Biochemist: This site on the acyl carrier protein from Bacillota mixes acidic side chains with exposed hydrophobic ones. How does an antibody cover the greasy parts without burying charges unpaired?

The target sequence is: MDLIFNKLKKILAEVIYADPEDITPETELAPDWGIDAISTAKLIIECENHFKITIHDEDVHTFKTLKNLADYIEEKKSVD

The starting antibody Fv is: VH: EVQLLESGGGLVQPGGSLRLSCAASGFILGRHRISWVRQAPGKGLEWVSTISAFEGNTYDAESVKGRFTISRDNSKNTLYLQMNSLRAEDTAVYYCAKRTVEFTELDYSASRGPWGQGTLVTVSS VL: QSALTQPRSVSGSPGQSVTISCTGTRSDVGDYSDVSWYQQHPGKAPKVIIYDVSKRPSGVPDRFSGSKSGNTASLTISGLQAEDEADYYCSAIYNHQLLFGGGTKVTVL

A model of the two together, with the target as the first chain:
């Protein structure tokens, strides 16, 4: 979890040009910070490349917080 | 380019109130940690208050806790400092300063800049 | 929380080196890499010249260098020039608090 979250924190910060210092597992993947469909798609692609997994399109809408995405990635890596 | 512009300073009597603004351009304010730092005439730099990115957790110096409130308005891309119960020792130039991050392949590092030009607050009878 | 300790002033002749110390505690300067140095000319806003202990922002000459040993950070200005005459502040972080040193006036003789 800590390793996945630390990488995910950096990925998100780079995608949206934000300060990673204040990203927590509770950080919402929300339009309030300009996380639109394009930013979300880029985030998903970077996660697939970094973690060597496939993220199914129908699951993307379940990622409300960074923790939700980190848990999904952890689950996918444990199966693969 | 990234810029910060402070405004709202002026002359105020002890016990009075003043609201400072820090207008940001070239970046989205709510995605970055931003601080107010002040400098009394002829003195050194003193941290005043910080607001975190995203959720906007706030941290205040003990000397201003309960009297000053940092806030931001993301729709206007502007940071504020509400100063109440002002005292003579609050006389200073007030700067806002952005935490700027540089990413490397493996990690990231941060500096405190850019700074605005500052706005003068004078608390005098 | 404790302030960071800097000497009040240092001086050097053009072309020489000067070093400014910044002493904190294990909890700020010692254990963490978020140590910065700022240059301030009279009437101007501070400008970051060193961050993350030893890194220089773009545009800062390589004659400015930073290091840390134990609880003490150091700024060294080599090849001292007249324009380096300014006040210099160190900073560190402790428990979300931004700490500053008292400032050091550099005089070029």
């Amino acid at each position: 979890m800590d390793l996945i979250f630390n990488k995910l924190k950096k990925i998100l910060a780079e995608v949206i040009y934000a300060d990673p210092e204040d990203i927590t597992p509770e950080t919402e993947l929300a339009p309030d910070w300009g996380i639109d469909a394009i930013s979300t798609a880029k985030l998903i692609i970077e996660c697939e490349n970094h973690f060597k997994i496939t993220i199914h399109d129908e699951d993307v809408h379940t990622f409300k917080t960074l923790k939700n995405l980190a848990d999904y990635i952890e689950e996918k890596k444990s199966v693969d | 380019e990234v810029q910060l512009l402070e405004s709202g300073g002026g002359l105020v009597q002890p016990g009075g109130s003043l609201r400072l603004s820090c207008a940001a351009s070239g970046f989205i304010l709510g995605r970055h940690r931003i601080s107010w730092v002040r400098q009394a005439p002829g003195k050194g730099l003193e941290w005043v208050s910080t607001i975190s990115a995203f959720e906007g957790n706030t941290y205040d110096a003990e000397s201003v806790k309960g009297r000053f409130t940092i806030s931001r308005d993301n729709s206007k891309n502007t940071l504020y400092l509400q100063m109440n119960s002002l005292r003579a020792e609050d006389t200073a130039v007030y700067y806002c300063a952005k935490r700027t991050v540089e990413f490397t392949e493996l990690d990231y590092s941060a500096s405190r800049g850019p700074w605005g030009q500052g706005t003068l607050v004078t608390v005098s009878s | 929380q404790s302030a960071l300790t800097q000497p009040r002033s240092v001086s050097g002749s053009p072309g020489q080196s000067v070093t400014i110390s910044c002493t904190g505690t294990r909890s700020d300067v010692g254990d963490y890499s978020d140590v910065s140095w700022y240059q301030q000319h009279p009437g101007k806003a501070p400008k970051v010249i060193i961050y993350d202990v030893s890194k220089r922002p773009s545009g800062v000459p390589d004659r400015f260098s930073g290091s840390k040993s134990g609880n003490t950070a150091s700024l060294t200005i080599s090849g001292l020039q007249a324009e380096d005459e300014a006040d210099y502040y160190c900073s560190a972080i402790y428990n979300h608090q931004l700490l500053f040193g008292g400032g050091t006036k550099v005089t070029v003789l």

Structural biologist: Every structure and binding verdict here comes from computation, not measurement. Numbering is sequential along each chain, not by an antibody scheme. At the start, heavy-chain R33 forms a salt bridge with target D22, and heavy-chain R99 with target D19 and E21. Heavy-chain F54 and F103 pack on either side.

Biochemist: What do heavy-chain F54->S and F103->Y do?

Structural biologist: The model makes this variant far less likely to bind, so the parent sequence stays. F54, in CDR-H2, lies against target A18, D22, I23, T27 and W33, while F103, in CDR-H3, covers target K10, A13, E14 and P20. Serine removes one ring and tyrosine adds a hydroxyl to the other. With no reliable pose for the variant, either could be responsible.

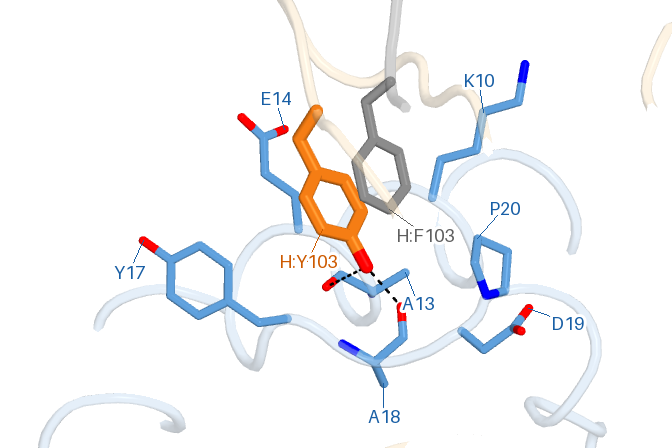
Heavy-chain F103->Y beside target K10, A13, E14 and P20, with the old side chain gray, the new one orange and the target blue. Each close-up shows one of several predicted models, with close polar atoms joined by dashes; a bond that most other predictions lack is treated as absent in the text.

Biochemist: And heavy-chain G30->I with A53->G?

Structural biologist: This one is more likely to bind, by the model, and becomes the parent sequence. In CDR-H1, G30 only grazes target W33, whereas isoleucine packs against it, plausibly burying more of the indole. Position 53 loses its packing against target D22 but keeps its backbone hydrogen bond there. The two effects cannot be separated.

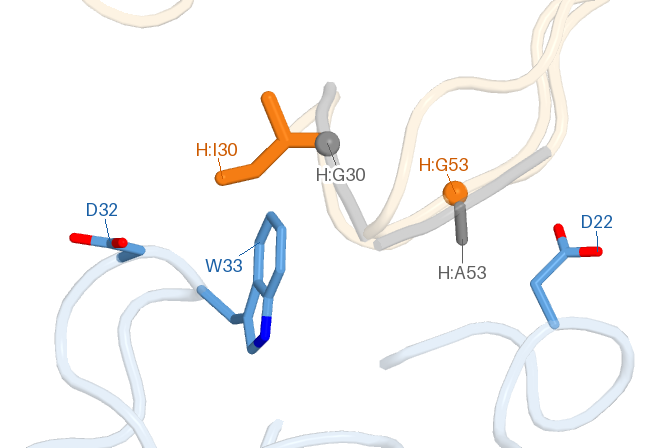
Heavy-chain G30->I and A53->G with target D22, D32 and W33.

Biochemist: What about heavy-chain F103->H and S111->L?

Structural biologist: Binding is predicted to be far less likely, and neither is kept. In this parent sequence F103 rests on target A13 and E14, while S111 has no stable contact. I suspect the smaller, more polar histidine, although the new contacts are uncertain.

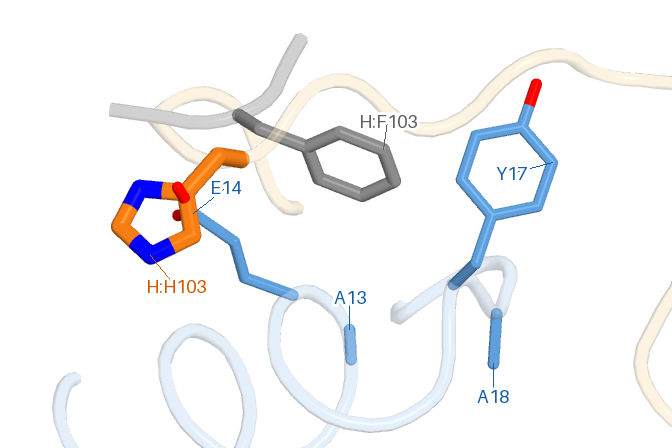
Heavy-chain F103->H, overlaid on the parent pose, near target A13 and E14.

Biochemist: How do heavy-chain R31->I and S111->K fare?

Structural biologist: The model rates the variant more likely to bind, and both carry forward. R31 hydrogen-bonds to the backbone of target I16 and G34 and packs against I16 and A18. Isoleucine gives up those bonds and lies against target A18 and W33, keeping the backbone bond to D19. A compact hydrophobe may suit this patch better. K111 makes no stable contact, but its contribution isn't excluded.

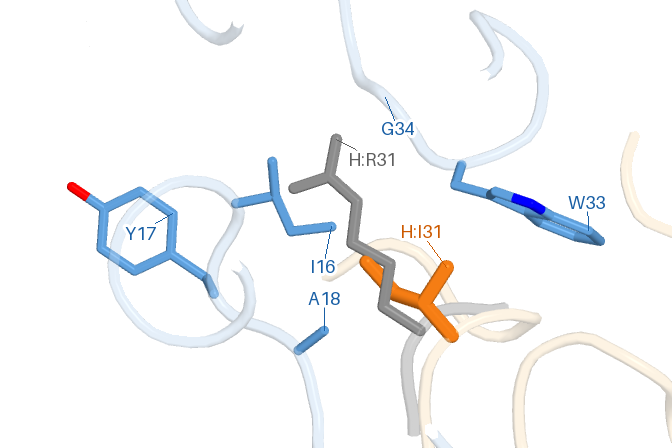
Heavy-chain R31->I among target I16, A18, W33 and G34.

Biochemist: What happens with heavy-chain F103->T and Y108->G?

Structural biologist: They leave the antibody far less likely to bind in the model, and are dropped. Both CDR-H3 rings normally touch target P20. No dependable pose emerges, perhaps because threonine and glycine are too small to cover that proline.

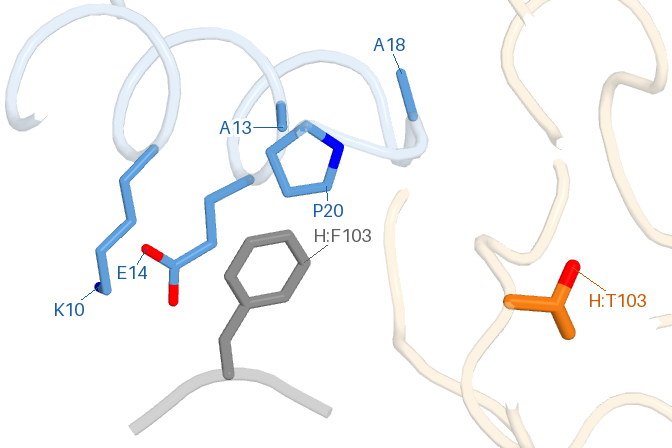
Heavy-chain F103->T, overlaid on the parent pose, near target A13, E14 and P20.

Biochemist: And heavy-chain I30->N, F54->I and G56->K?

Structural biologist: By the model, this variant is far less likely to bind, so the parent sequence holds. I30 and F54 both contact target W33, while G56 has no regular partner. The variant cannot be placed reliably, but a polar amide and a lost ring could strip that tryptophan's cover.

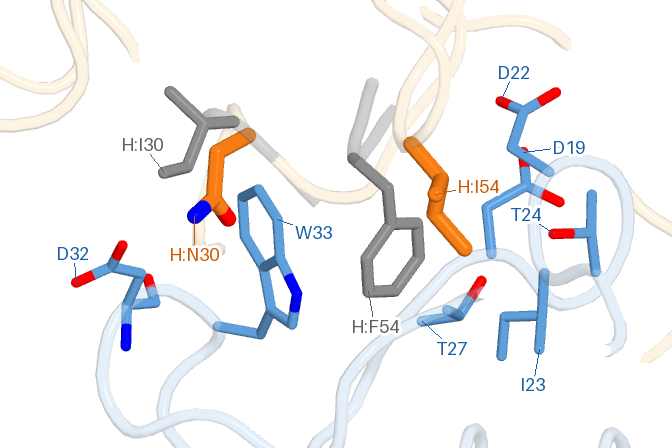
Heavy-chain F54->I and I30->N, overlaid on the parent pose, near target I23, T27 and W33.

Biochemist: What of heavy-chain R99->D with F103->L?

Structural biologist: The prediction is that binding becomes far less likely, and both are discarded. Aspartate would put a negative charge where arginine pairs with target D19 and E21, and leucine offers the target helix less surface than phenylalanine. Both explanations are inferred from the parent's contacts.

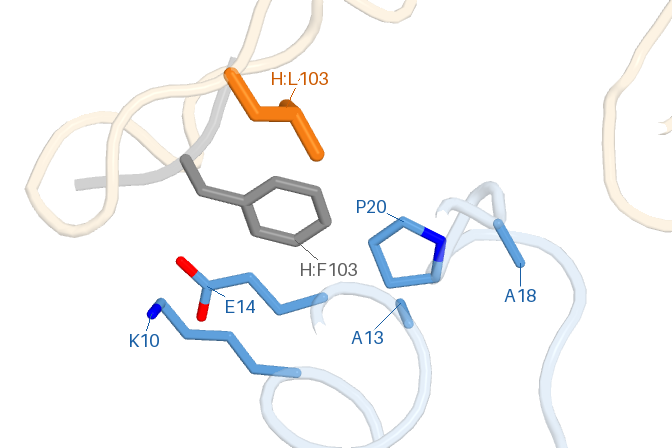
Heavy-chain F103->L, overlaid on the parent pose, near target K10, A13 and E14.

Biochemist: How about heavy-chain R33->K and S52->Y?

Structural biologist: This variant is modelled as far less likely to bind and is set aside. Both original residues meet target D22, R33 through a salt bridge and S52 through packing. Lysine keeps the charge with shorter reach, and tyrosine may crowd the aspartate, though no trustworthy pose confirms it.

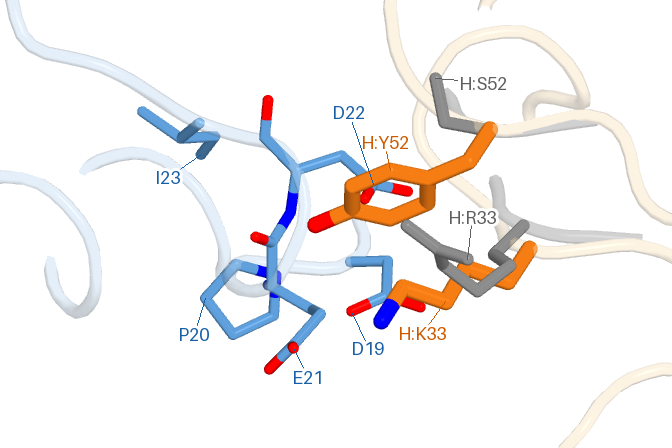
Heavy-chain R33->K and S52->Y, overlaid on the parent pose, around target D22.

Biochemist: Suppose heavy-chain F54->V accompanies F103->Y?

Structural biologist: The model finds binding far less likely, so both phenylalanines stay. Valine probably cannot span the surface from target A18 to W33 as F54 does. Tyrosine again comes with a replacement at 54, so its own effect beside target A13 and P20 remains unknown.

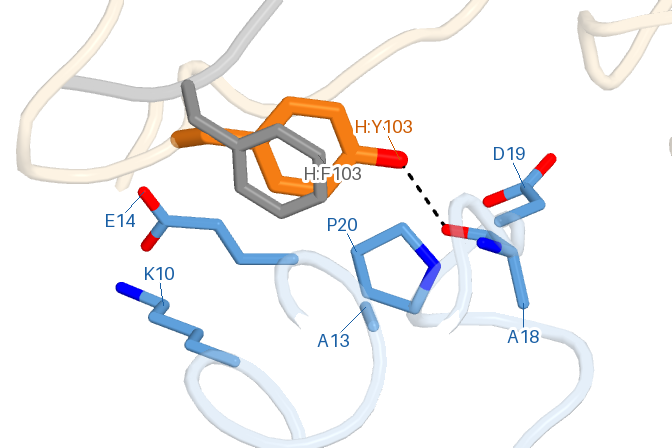
Heavy-chain F103->Y beside target K10, A13, E14 and P20.

Biochemist: And heavy-chain S52->D with D107->P?

Structural biologist: That variant is far less likely to bind, by the model, and goes no further. S52 sits against target D22, where another carboxylate could be repelled. D107 only brushes target K10, but proline might reshape CDR-H3. The new arrangement is unresolved.

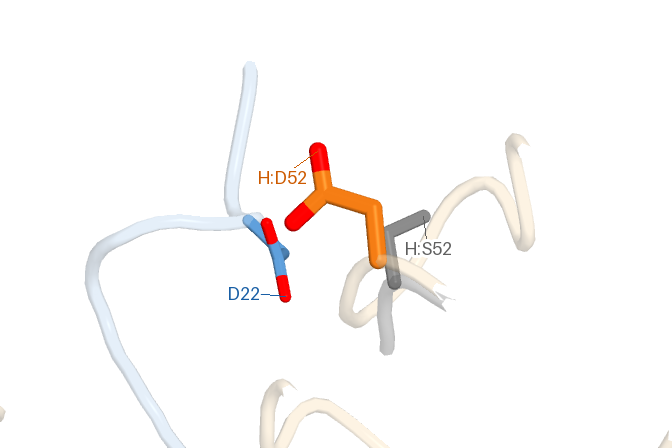
Heavy-chain S52->D, overlaid on the parent pose, beside target D22.

Biochemist: What do heavy-chain V101->P and F103->L give?

Structural biologist: A variant computed to be far less likely to bind, leaving the parent sequence unchanged. V101 lies against target D19 and P20, and F103 shares P20. Restricting the loop's backbone while removing its ring may spoil that fit, but there is no firm pose to inspect.

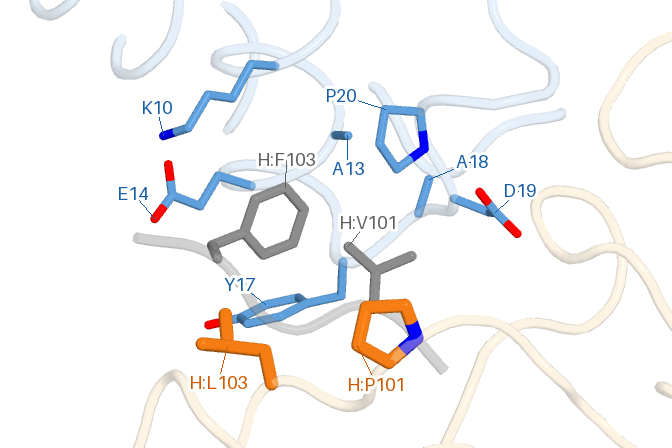
Heavy-chain F103->L and V101->P, overlaid on the parent pose, near target A13, D19 and P20.

Biochemist: And heavy-chain F54->I with R99->L?

Structural biologist: Neither is retained, since the model makes binding far less likely. Leucine cannot form R99's salt bridges with target D19 and E21, and isoleucine lacks F54's flat face against target W33. Hydrophobicity alone seems insufficient at one or both positions.

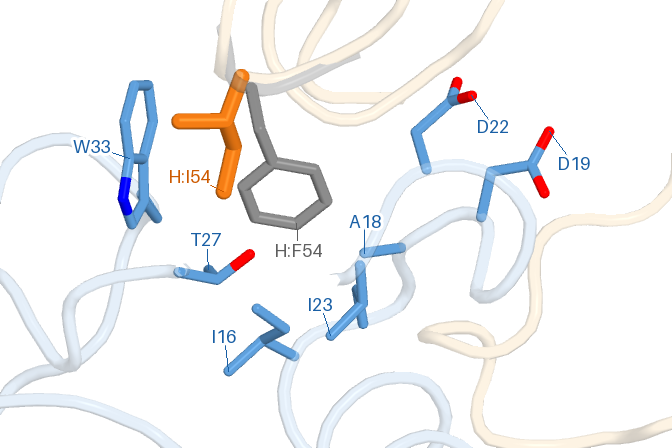
Heavy-chain F54->I, overlaid on the parent pose, among target A18, I23, T27 and W33.

Biochemist: What about heavy-chain I30->V, S52->A and T104->Q?

Structural biologist: Together they make binding far less likely in the prediction, and are not kept. I30 touches target W33, S52 touches target D22, and T104's backbone hydrogen-bonds to target K10. The replacements are modest, and those contacts don't explain so large a loss.

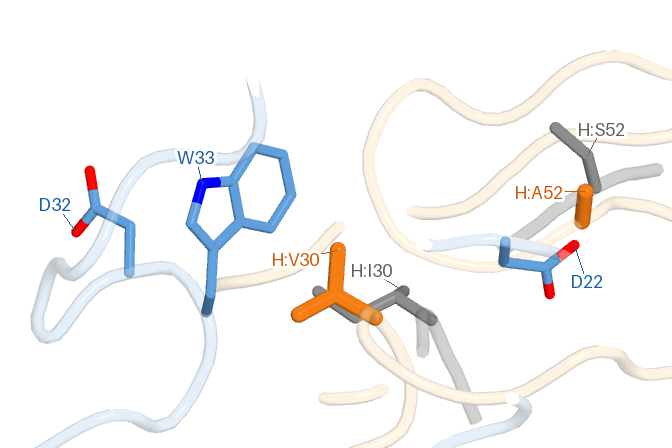
Heavy-chain I30->V and S52->A with target D22, D32 and W33.

Biochemist: How do heavy-chain I28->G, R99->E and D107->E do?

Structural biologist: The model judges the variant far less likely to bind, so the parent sequence stands. I28 and D107 only skim target G34 and K10, respectively. Reversing R99's charge opposite target D19 and E21 is the likeliest cause, though it isn't isolated.

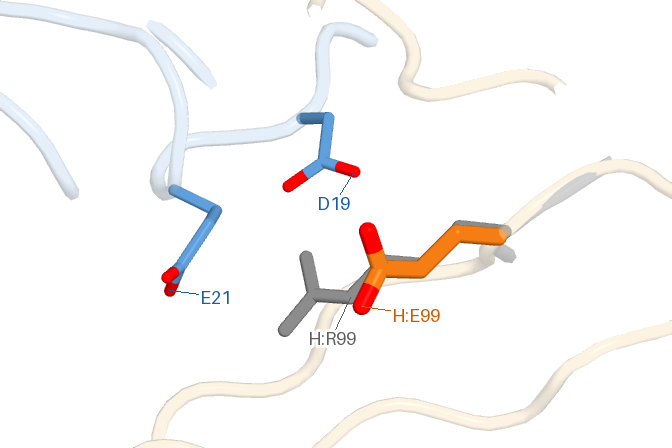
Heavy-chain R99->E, overlaid on the parent pose, near target D19 and E21.

Biochemist: And heavy-chain F54->W, D107->N and Y108->I?

Structural biologist: Binding comes out far less likely by the model, and all three are dropped. Tryptophan may be too bulky for F54's place beside target I23 and W33. Isoleucine removes a ring from target P20, and asparagine removes a charge near target K10. Without a credible pose, I cannot apportion the loss.

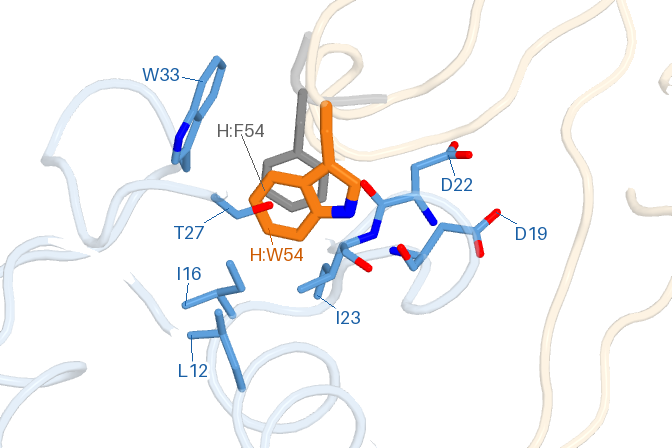
Heavy-chain F54->W, overlaid on the parent pose, among target I16, I23, T27 and W33.

Biochemist: What about heavy-chain H32->Q and E105->G with light-chain N95->D?

Structural biologist: This variant is more likely to bind, by the model, and all three are kept. Glutamine preserves histidine's hydrogen bond to the target Y17 backbone but loses its packing against A18. E105 grazes target K7 and K10, whereas glycine grazes target E14. Light-chain position 95 has no stable contact either way.

Elsewhere, heavy-chain L106 gains packing against target K7 and K10, perhaps because glycine lets the loop settle differently. Heavy-chain I31 loses its backbone bond to target D19, and heavy-chain R99 its packing against target D19 and E21. No single replacement can take the credit.

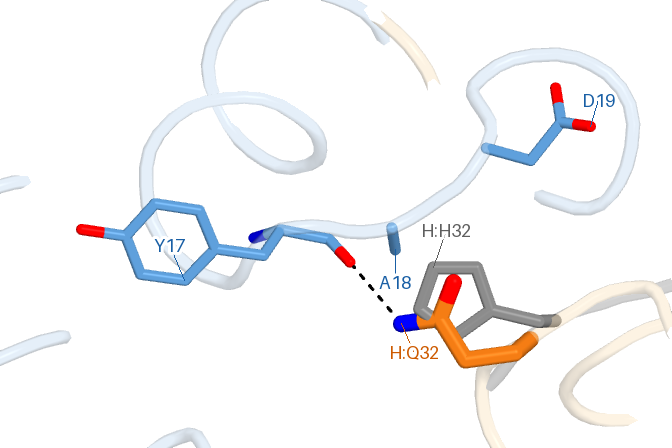
Heavy-chain H32->Q beside target Y17, A18 and D19.

Biochemist: Which design is best overall?

Structural biologist: That variant, which carries heavy-chain G30->I, R31->I, H32->Q, A53->G, E105->G and S111->K, plus light-chain N95->D. The model makes it far more likely to bind than the start, with moderate confidence in its interface.

Its sequence is: VH: EVQLLESGGGLVQPGGSLRLSCAASGFILIIQRISWVRQAPGKGLEWVSTISGFEGNTYDAESVKGRFTISRDNSKNTLYLQMNSLRAEDTAVYYCAKRTVEFTGLDYSAKRGPWGQGTLVTVSS VL: QSALTQPRSVSGSPGQSVTISCTGTRSDVGDYSDVSWYQQHPGKAPKVIIYDVSKRPSGVPDRFSGSKSGNTASLTISGLQAEDEADYYCSAIYDHQLLFGGGTKVTVL

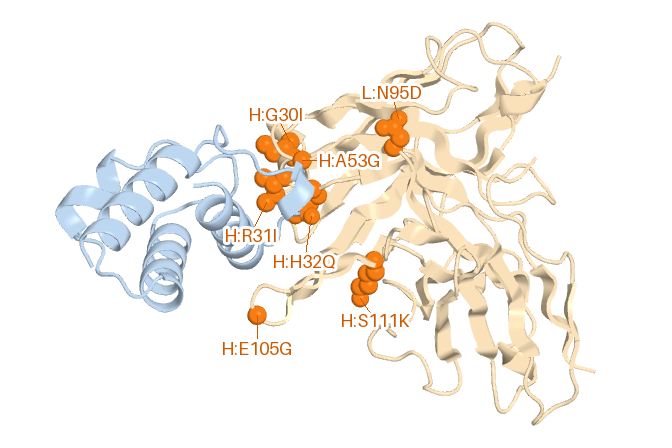
The whole final complex, with the target pale blue, the antibody pale orange and side chains that differ from the start as orange spheres.

Biochemist: So what does this target want from a binder?

Structural biologist: The predictions favor hydrophobic cover around paired charges, all supplied by the heavy chain. Isoleucines at 30 and 31 join F54 around target W33. V101, F103 and Y108 surround target P20, while L106 lies against target K7, K10 and H50. Arginines at 33 and 99 pair with target D22 and D19, respectively. Hydrogen bonds run from Q32 to the target Y17 backbone, from the G53 backbone to target D22, and from Y108 to target E21.

They disfavor replacing heavy-chain F54 or F103, losing the positive charge at 99, or changing the small serine at 52. Those warnings all come from combined replacements, so the cost of each alone remains an inference.